The starting design was a 64-residue minibinder that laid two helices across a largely loop-built surface of a bacterial blue (type 1) copper domain-containing protein.

Target sequence: MAYKKRCVLMALVGLWAGPLFAGGDHHHEHGSESSKVGLTVADSEATATIHVNMMDSMRYEFSPEPNFKSGDVVTFVITNKGKMLHEFSIGDEKEQISHRKMMQKMPDMVHEDGNTVSLQPGESKSLTWKFTGDSEVVFACNVPGHFEAGMVHRVTLNHK

Starting design: SRETLKKYYRFLLRYYIKIKKEIKEYKENHDLSSKKNYEDYMGLKKYKRVLKKWIKKTYKELKK

Folding the sequences together gives this model.
Amino acid sequence: MAYKKRCVLMALVGLWAGPLFAGGDHHHEHGSESSKVGLTVADSEATATIHVNMMDSMRYEFSPEPNFKSGDVVTFVITNKGKMLHEFSIGDEKEQISHRKMMQKMPDMVHEDGNTVSLQPGESKSLTWKFTGDSEVVFACNVPGHFEAGMVHRVTLNHK
Amino acid sequence: SRETLKKYYRFLLRYYIKIKKEIKEYKENHDLSSKKNYEDYMGLKKYKRVLKKWIKKTYKELKK
Repeated sequence: MAYKKRCVLMALVGLWAGPLFAGGDHHHEHGSESSKVGLTVADSEATATIHVNMMDSMRYEFSPEPNFKSGDVVTFVITNKGKMLHEFSIGDEKEQISHRKMMQKMPDMVHEDGNTVSLQPGESKSLTWKFTGDSEVVFACNVPGHFEAGMVHRVTLNHK
Repeated sequence: SRETLKKYYRFLLRYYIKIKKEIKEYKENHDLSSKKNYEDYMGLKKYKRVLKKWIKKTYKELKK
């Protein structure tokens, strides 16, 4: 019911319902699917906010520039400044490769999970993330072709 | 599957049309002597090249 018209699950039916999502993360009841670089947490846990503009020039603009430690909790406020669909996805390199391959198989599908927001032109959404682990963090747009055109930003977590 | 590949091909074609229009509008509405604007413009052109490459590759797979 909640997404009947923006249902989106129906618009989402073709997206990626088949592959892994429906089954893969249901044992993580207190958050979204587990990632090597963190998880979604409540907005009230955030100690920093970073604004992200997504551009049709295939770039992210961060304000301020990301600089994180493992354990940091950040709210990202993301705005699509372009005229095309864009995505802000958080993961490590392998997770982003897998996500990109899935998007190629189901390119018309919009999906939601805890590490990814998709925005139509002019939309703003937020995502509150707790960084964990030691892996390099990759922020990427996995709409087909966008990563290859440069829509990616990499950050090494400082855990000293 | 072949149906998945056809959907991907159609997606690439739609975005190729969109990016061509976006490049034209960007050039008409932005001063390219600005370093930031020039870099943004070149980013759009890079995406067009990526799409063209993938359209060609996907078409070859569909011909099989």

Every structure and every verdict on binding here came from prediction, not measurement.

On the binder's first helix, T4, Y8 and F11 covered a target patch formed by Q104, K105, P107 and P144, while R14 made a salt bridge with target D108. On the second helix, D40 engaged target S57 and R59, Y47 sat among target M58, M84, G145, H146 and A149, and V50 rested on target G145, E148 and A149. Each step edited the baseline, meaning the best design so far.

In step 1, the predicted effect of Y15A+K36R+V50A on binding was a reduction. The smaller A50 kept target E148 but lost G145 and A149. R36 retained a salt bridge to target E61 while approaching the like-charged R59, and A15 gave up only faint contacts. Lost packing or repulsion could have been responsible.

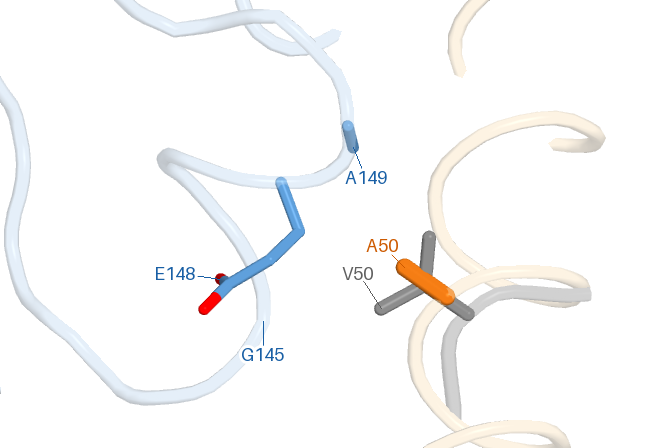
V50A beside target G145, E148 and A149, with the old side chain gray, the new one orange and target residues blue. The close-ups each come from a single predicted structure, whose polar contacts are dashed; the description keeps to bonds found in a majority of the models.

Step 2, T4Y+D40W+G43S, left predicted target engagement far below the baseline. The variant could not be placed reliably, so its contacts were unknown. Tryptophan removed the charge that had paired with target R59, and serine added bulk near target S57 and M58, but neither could be blamed individually.

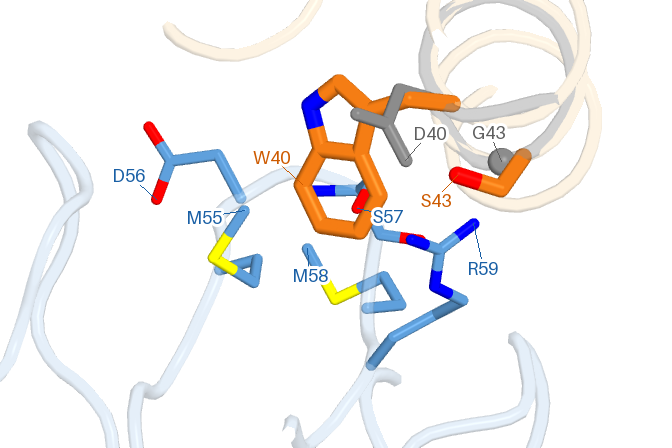
D40W and G43S laid onto the earlier pose, near target M55 through R59.

For step 3, modelling suggested that F11Y+E39D+K57E greatly enhanced recognition of the target. Y11 lay against target P107 and P144 as phenylalanine had, and binder D39 and E57 made no lasting contact. The binder shifted, bringing its W54 onto target P144, G145 and E148. That added packing may have helped, although no single edit could be credited. All three were carried forward.

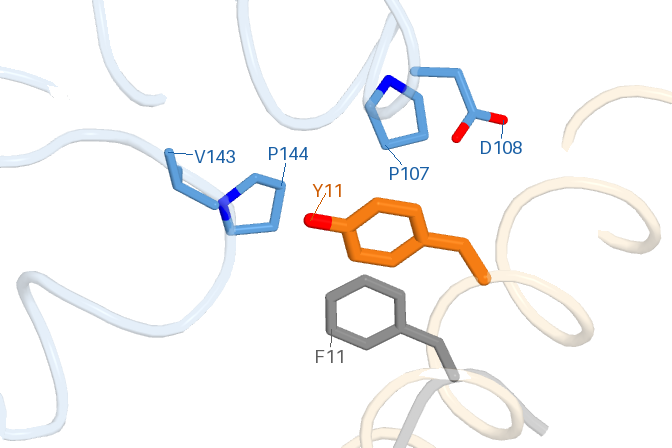
F11Y beside target P107, D108, V143 and P144.

With W54F, in step 4, binding was expected to be essentially untouched. The smaller ring kept target G145 and E148 but released P144, which binder Y8 now touched, perhaps in compensation. The baseline retained W54.

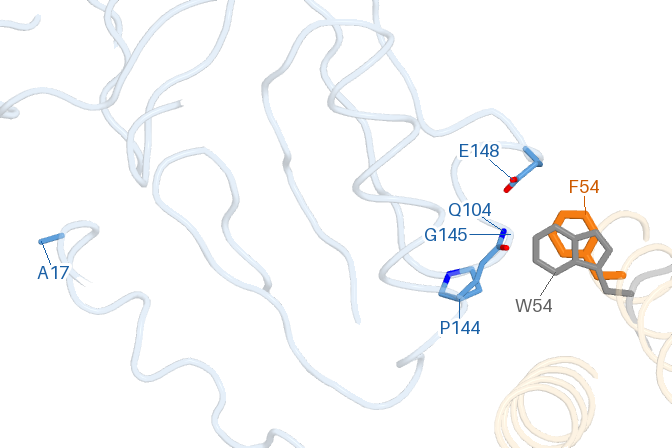
W54F beside target P144, G145 and E148.

In step 5, the computed effect of I17K+R46-containing replacement K46R+W54F was an improvement. R46 kept lysine's packing against target A149 and added a hydrogen bond to its backbone, a task well suited to arginine's several donor groups. K17 made no persistent contact and W54F alone had been neutral, so the arginine was a plausible but unproven cause. All three edits entered the baseline.

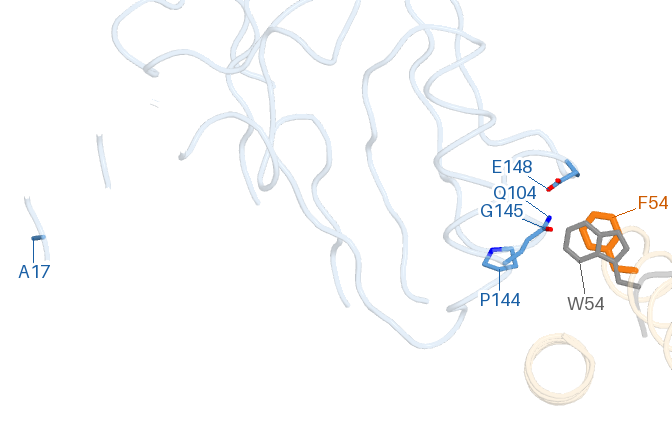
W54F with target Q104, P144, G145 and E148.

Step 6, Y11F+Y15M+Y47N, sharply reduced predicted engagement. N47 preserved the hydrogen bond to target H146 but lost all of tyrosine's packing, including that against target M58 and M84. F11 still met both target prolines, and binder position 15 had only grazed the surface. A small polar group probably suited the methionine-lined site poorly, though the other edits may have contributed.

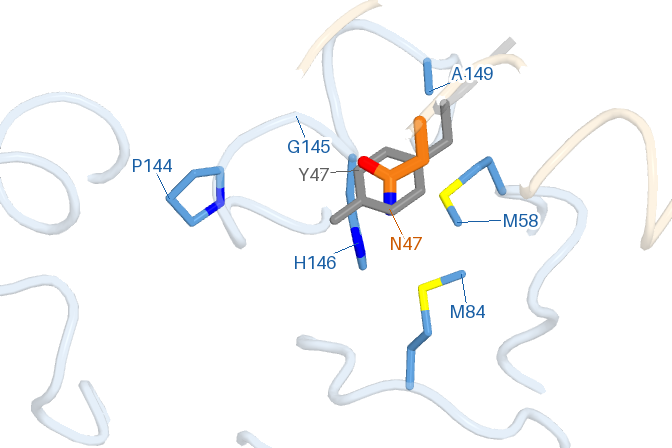
Y47N among target M58, M84, G145, H146 and A149.

Modelling of step 7 suggested that E22Q+Y47G+F54W severely hindered recognition. No dependable pose emerged. Glycine left no side chain to fill the space between target M58, M84 and H146, making it the likeliest of the three causes.

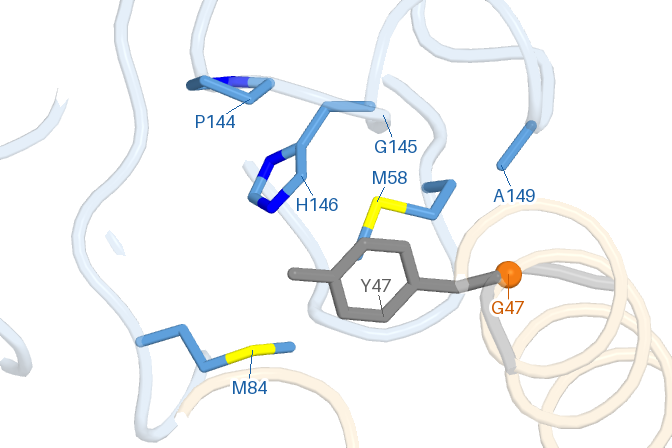
Y47G laid onto the earlier pose, among target M58, M84 and H146.

With Y8H+Y11I+E22N, in step 8, binding was expected to be badly compromised. H8 merely brushed target Q104, I11 held only target P107, and neither reached P144. The binder moved, and its T4 left target K105. The two tyrosines had probably supplied broad surfaces that the smaller replacements could not match.

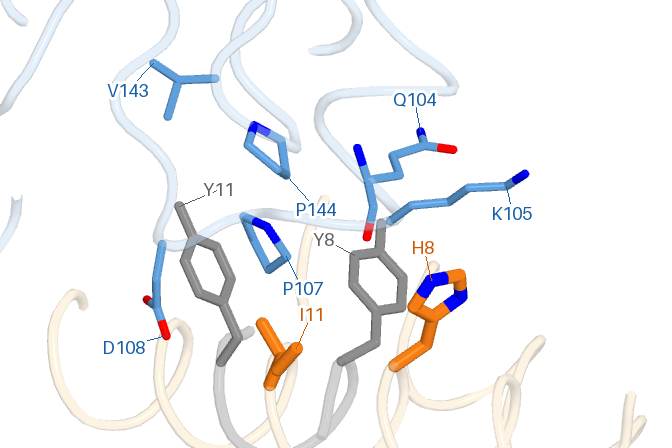
Y8H and Y11I near target Q104, K105, P107 and P144.

In step 9, the predicted effect of E22D was neutral. The shorter acid withdrew from target D56, giving up both packing and a like-charge encounter, while binder Y47 lost its hydrogen bond to target H146 and its contact with A149. Relief and loss may have cancelled, and the edit was not kept.

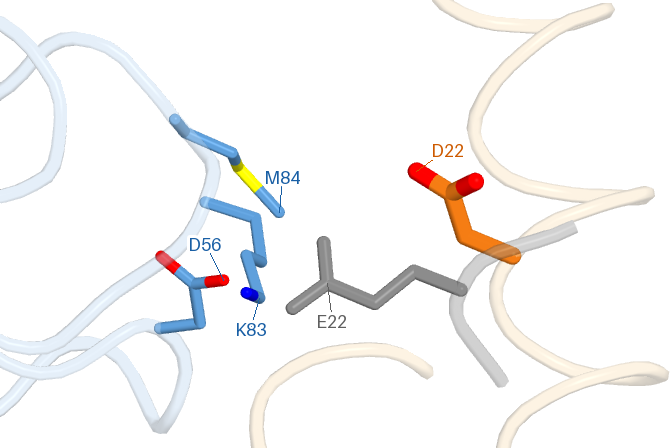
E22D near target D56, K83 and M84.

Step 10, L44M, improved predicted engagement. Leucine had pressed against target D56, whereas the flexible, unbranched methionine only skimmed D56 and M84. As the binder resettled, its D40 packed against target D56 and exchanged its earlier hydrogen bond to S57 for one to that residue's backbone. Binder Y8 regained target P107, and binder E22 left the like-charged D56. The benefit therefore seemed indirect, and M44 joined the baseline.

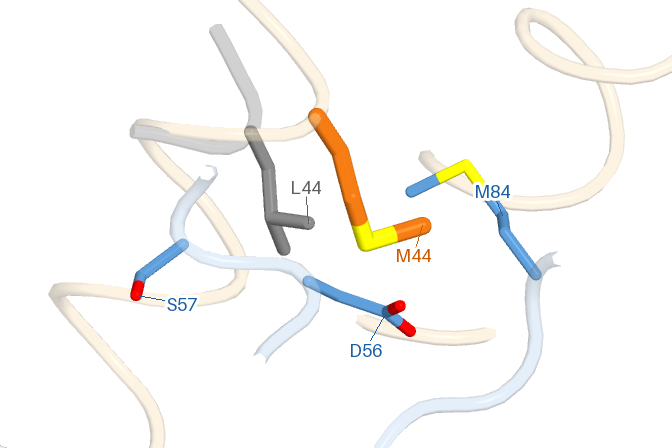
L44M beside target D56, S57 and M84.

In step 11, the computed effect of Y11V+D39Y+G43N was a reduction in binding. V11 lost target P144, and Y39 forfeited a salt bridge that D39 had by now formed with target R59. N43 gained a hydrogen bond to the backbone of target S57, but binder D40 and R46 both lost theirs, apparently a poor trade.

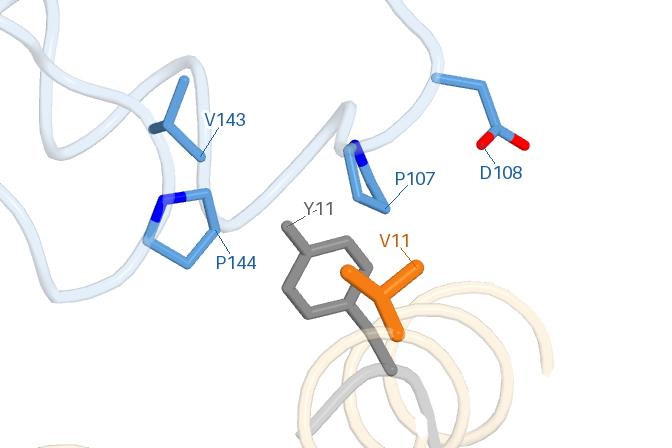
Y11V beside target P107, D108, V143 and P144.

Step 12, K18W, lowered predicted engagement. Tryptophan reached target M84, where lysine had made no stable contact, and binder E22 gained a salt bridge with target K83. The pose moved, but these added contacts did not explain the decline.

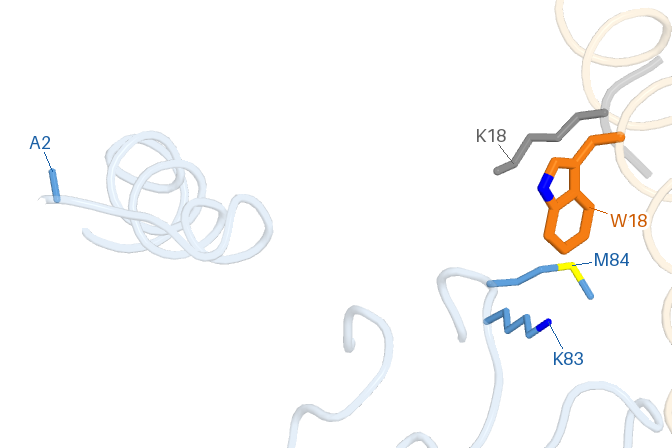
K18W near target K83 and M84.

For step 13, modelling suggested that Y8A hindered recognition. Tyrosine had spanned target Q104, P107 and P144, whereas alanine scarcely reached Q104, and the binder shifted. Because this edit stood alone, it gave direct support for a large side chain at this position.

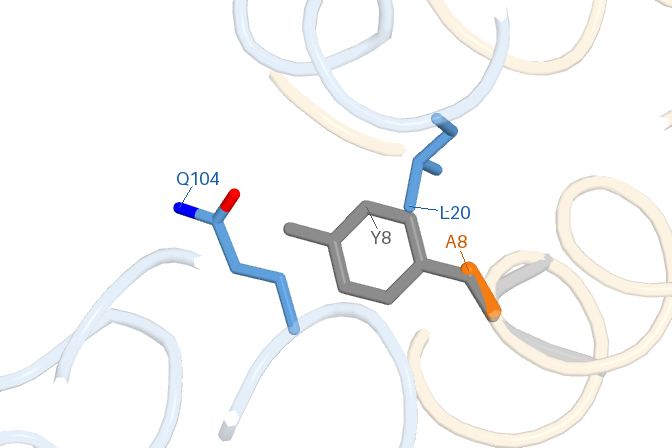
Y8A near target L20 and Q104, with the old binder laid onto the new pose.

With Y11F+M44L+R46K, in step 14, binding was expected to be severely compromised. F11 kept both target prolines, but K46 lacked arginine's hydrogen bonds to the backbone of target S57 and A149. L44 again pressed on target D56, binder E22 returned beside that acid, and binder D40 lost its backbone hydrogen bond. The weakened polar network offered a likely explanation.

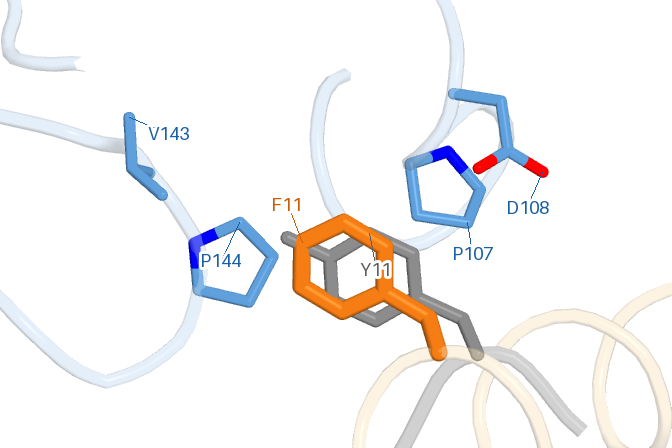
Y11F beside target P107, D108, V143 and P144.

In step 15, the predicted effect of M44L+R46I+F54W was a large reduction. I46 still touched target A149, but its hydrocarbon side chain could donate no hydrogen bonds, and binder D40 again lost the backbone of target S57. W54 added packing against target P144 and G145, evidently too little to compensate.

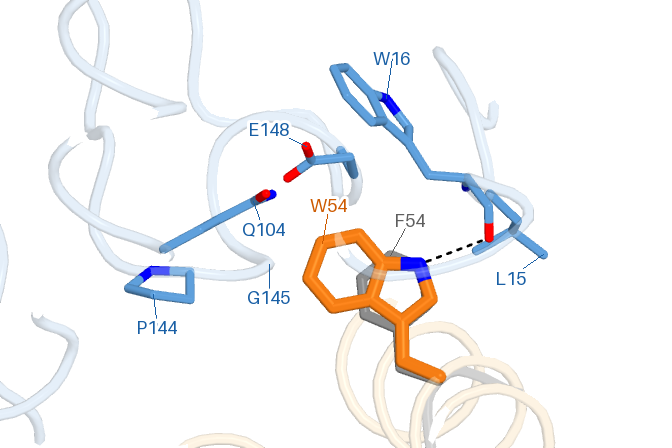
F54W near target P144, G145 and E148, with the old binder laid onto the new pose.

Step 16, Y11N, reduced predicted engagement. Asparagine made a hydrogen bond to target D108, which also gained a salt bridge from binder K7, but N11 covered neither target P107 nor P144. Aromatic faces stack well against proline rings, and the new polar contacts seemed an inadequate substitute.

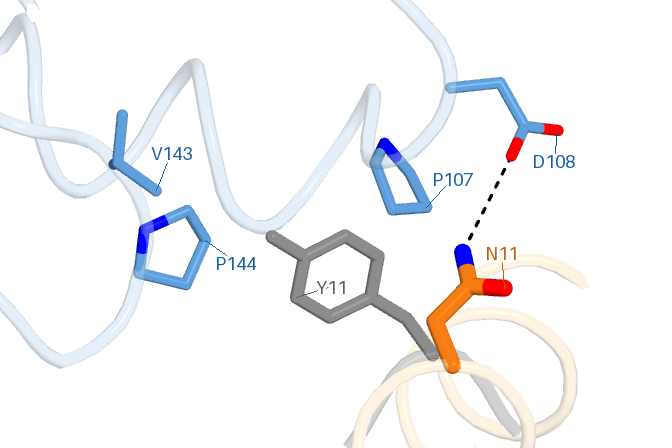
Y11N beside target P107, D108, V143 and P144.

Modelling of step 17 suggested that Y11H+Y15M+D39Q hindered recognition. H11 kept both target prolines and added a hydrogen bond to D108, while M15 made no regular contact. However, Q39 lost the salt bridge to target R59, binder Y8 left target P107, and binder D40 lost its hold on target D56 and S57. These losses may have outweighed the new bond.

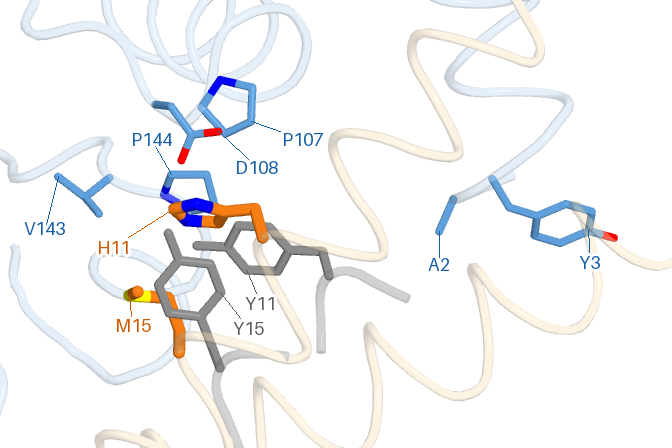
Y11H and Y15M with target P107, D108, V143 and P144.

With G43V, in step 18, binding was expected to be greatly compromised. Glycine had lain lightly against target D56, S57 and M58. Valine packed against the latter two, but the binder moved, and its D40 and R46 lost their hydrogen bonds to the backbone of target S57. As with asparagine earlier, a side chain here appeared to prevent a close fit.

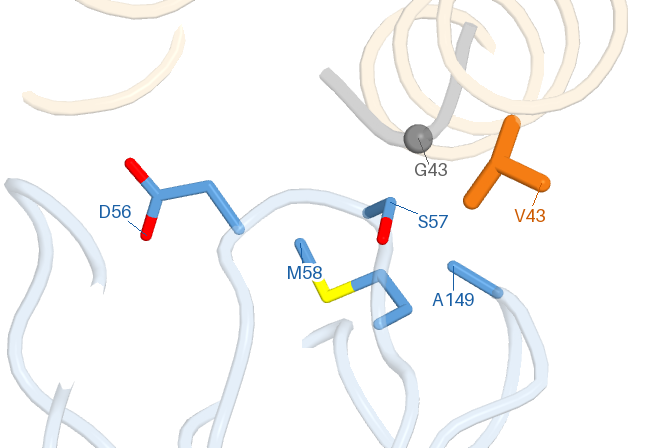
G43V beside target D56, S57, M58 and A149.

In step 19, the predicted effect of Y47L was neutral. Leucine reproduced tyrosine's packing against target M58, M84, G145 and H146, and binder Y15 gained a hydrogen bond to H146. Together with the asparagine and glycine variants, this suggested that hydrophobic bulk mattered more here than aromaticity. The baseline kept Y47.

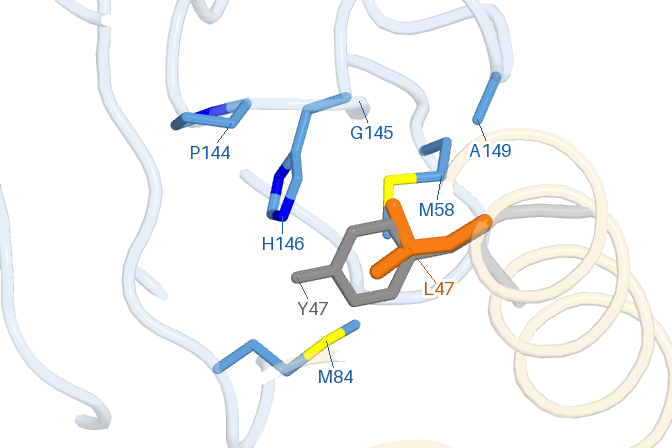
Y47L among target M58, M84, G145 and H146.

The best design overall was the one reached in step 10. It carried F11Y+I17K+E39D+L44M+K46R+W54F+K57E, had a confidently modelled interface, and was predicted to bind far better than the start.

Final design: SRETLKKYYRYLLRYYKKIKKEIKEYKENHDLSSKKNYDDYMGMKRYKRVLKKFIKETYKELKK

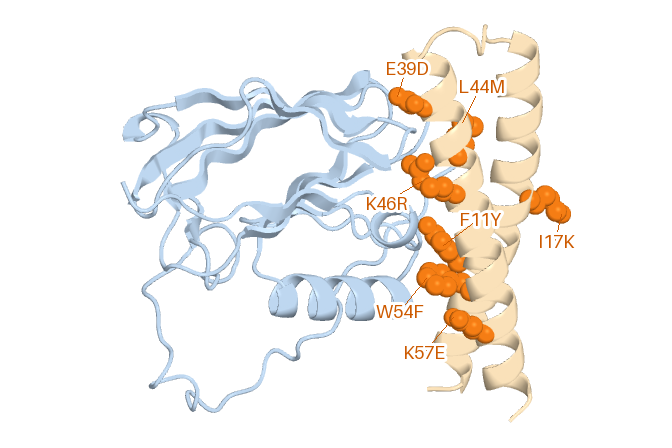
The final complex, with the target pale blue, the binder pale orange and side chains that differ from the start as orange spheres.

The predictions favored large aromatic side chains at binder positions 8 and 11, with tyrosine at both covering target P107 and P144. They favored hydrophobic bulk, either tyrosine or leucine, at position 47 against target M58 and M84. Binder V50 and F54 extended the packing around target E148, and tryptophan served about as well at 54 when compared alone.

Along the target loop from D56 to R59, the preferred binder combined glycine at 43 and methionine at 44 with D39 pairing with target R59, D40 bonding to the backbone of target S57, and R46 bridging the backbones of target S57 and A149. Those three charged residues were never tested singly. The predictions argued against adding bulk at 43, shrinking 8 or 11 to small nonaromatic residues, stripping the packing from 47, and gaining a new contact at the expense of the existing backbone hydrogen bonds.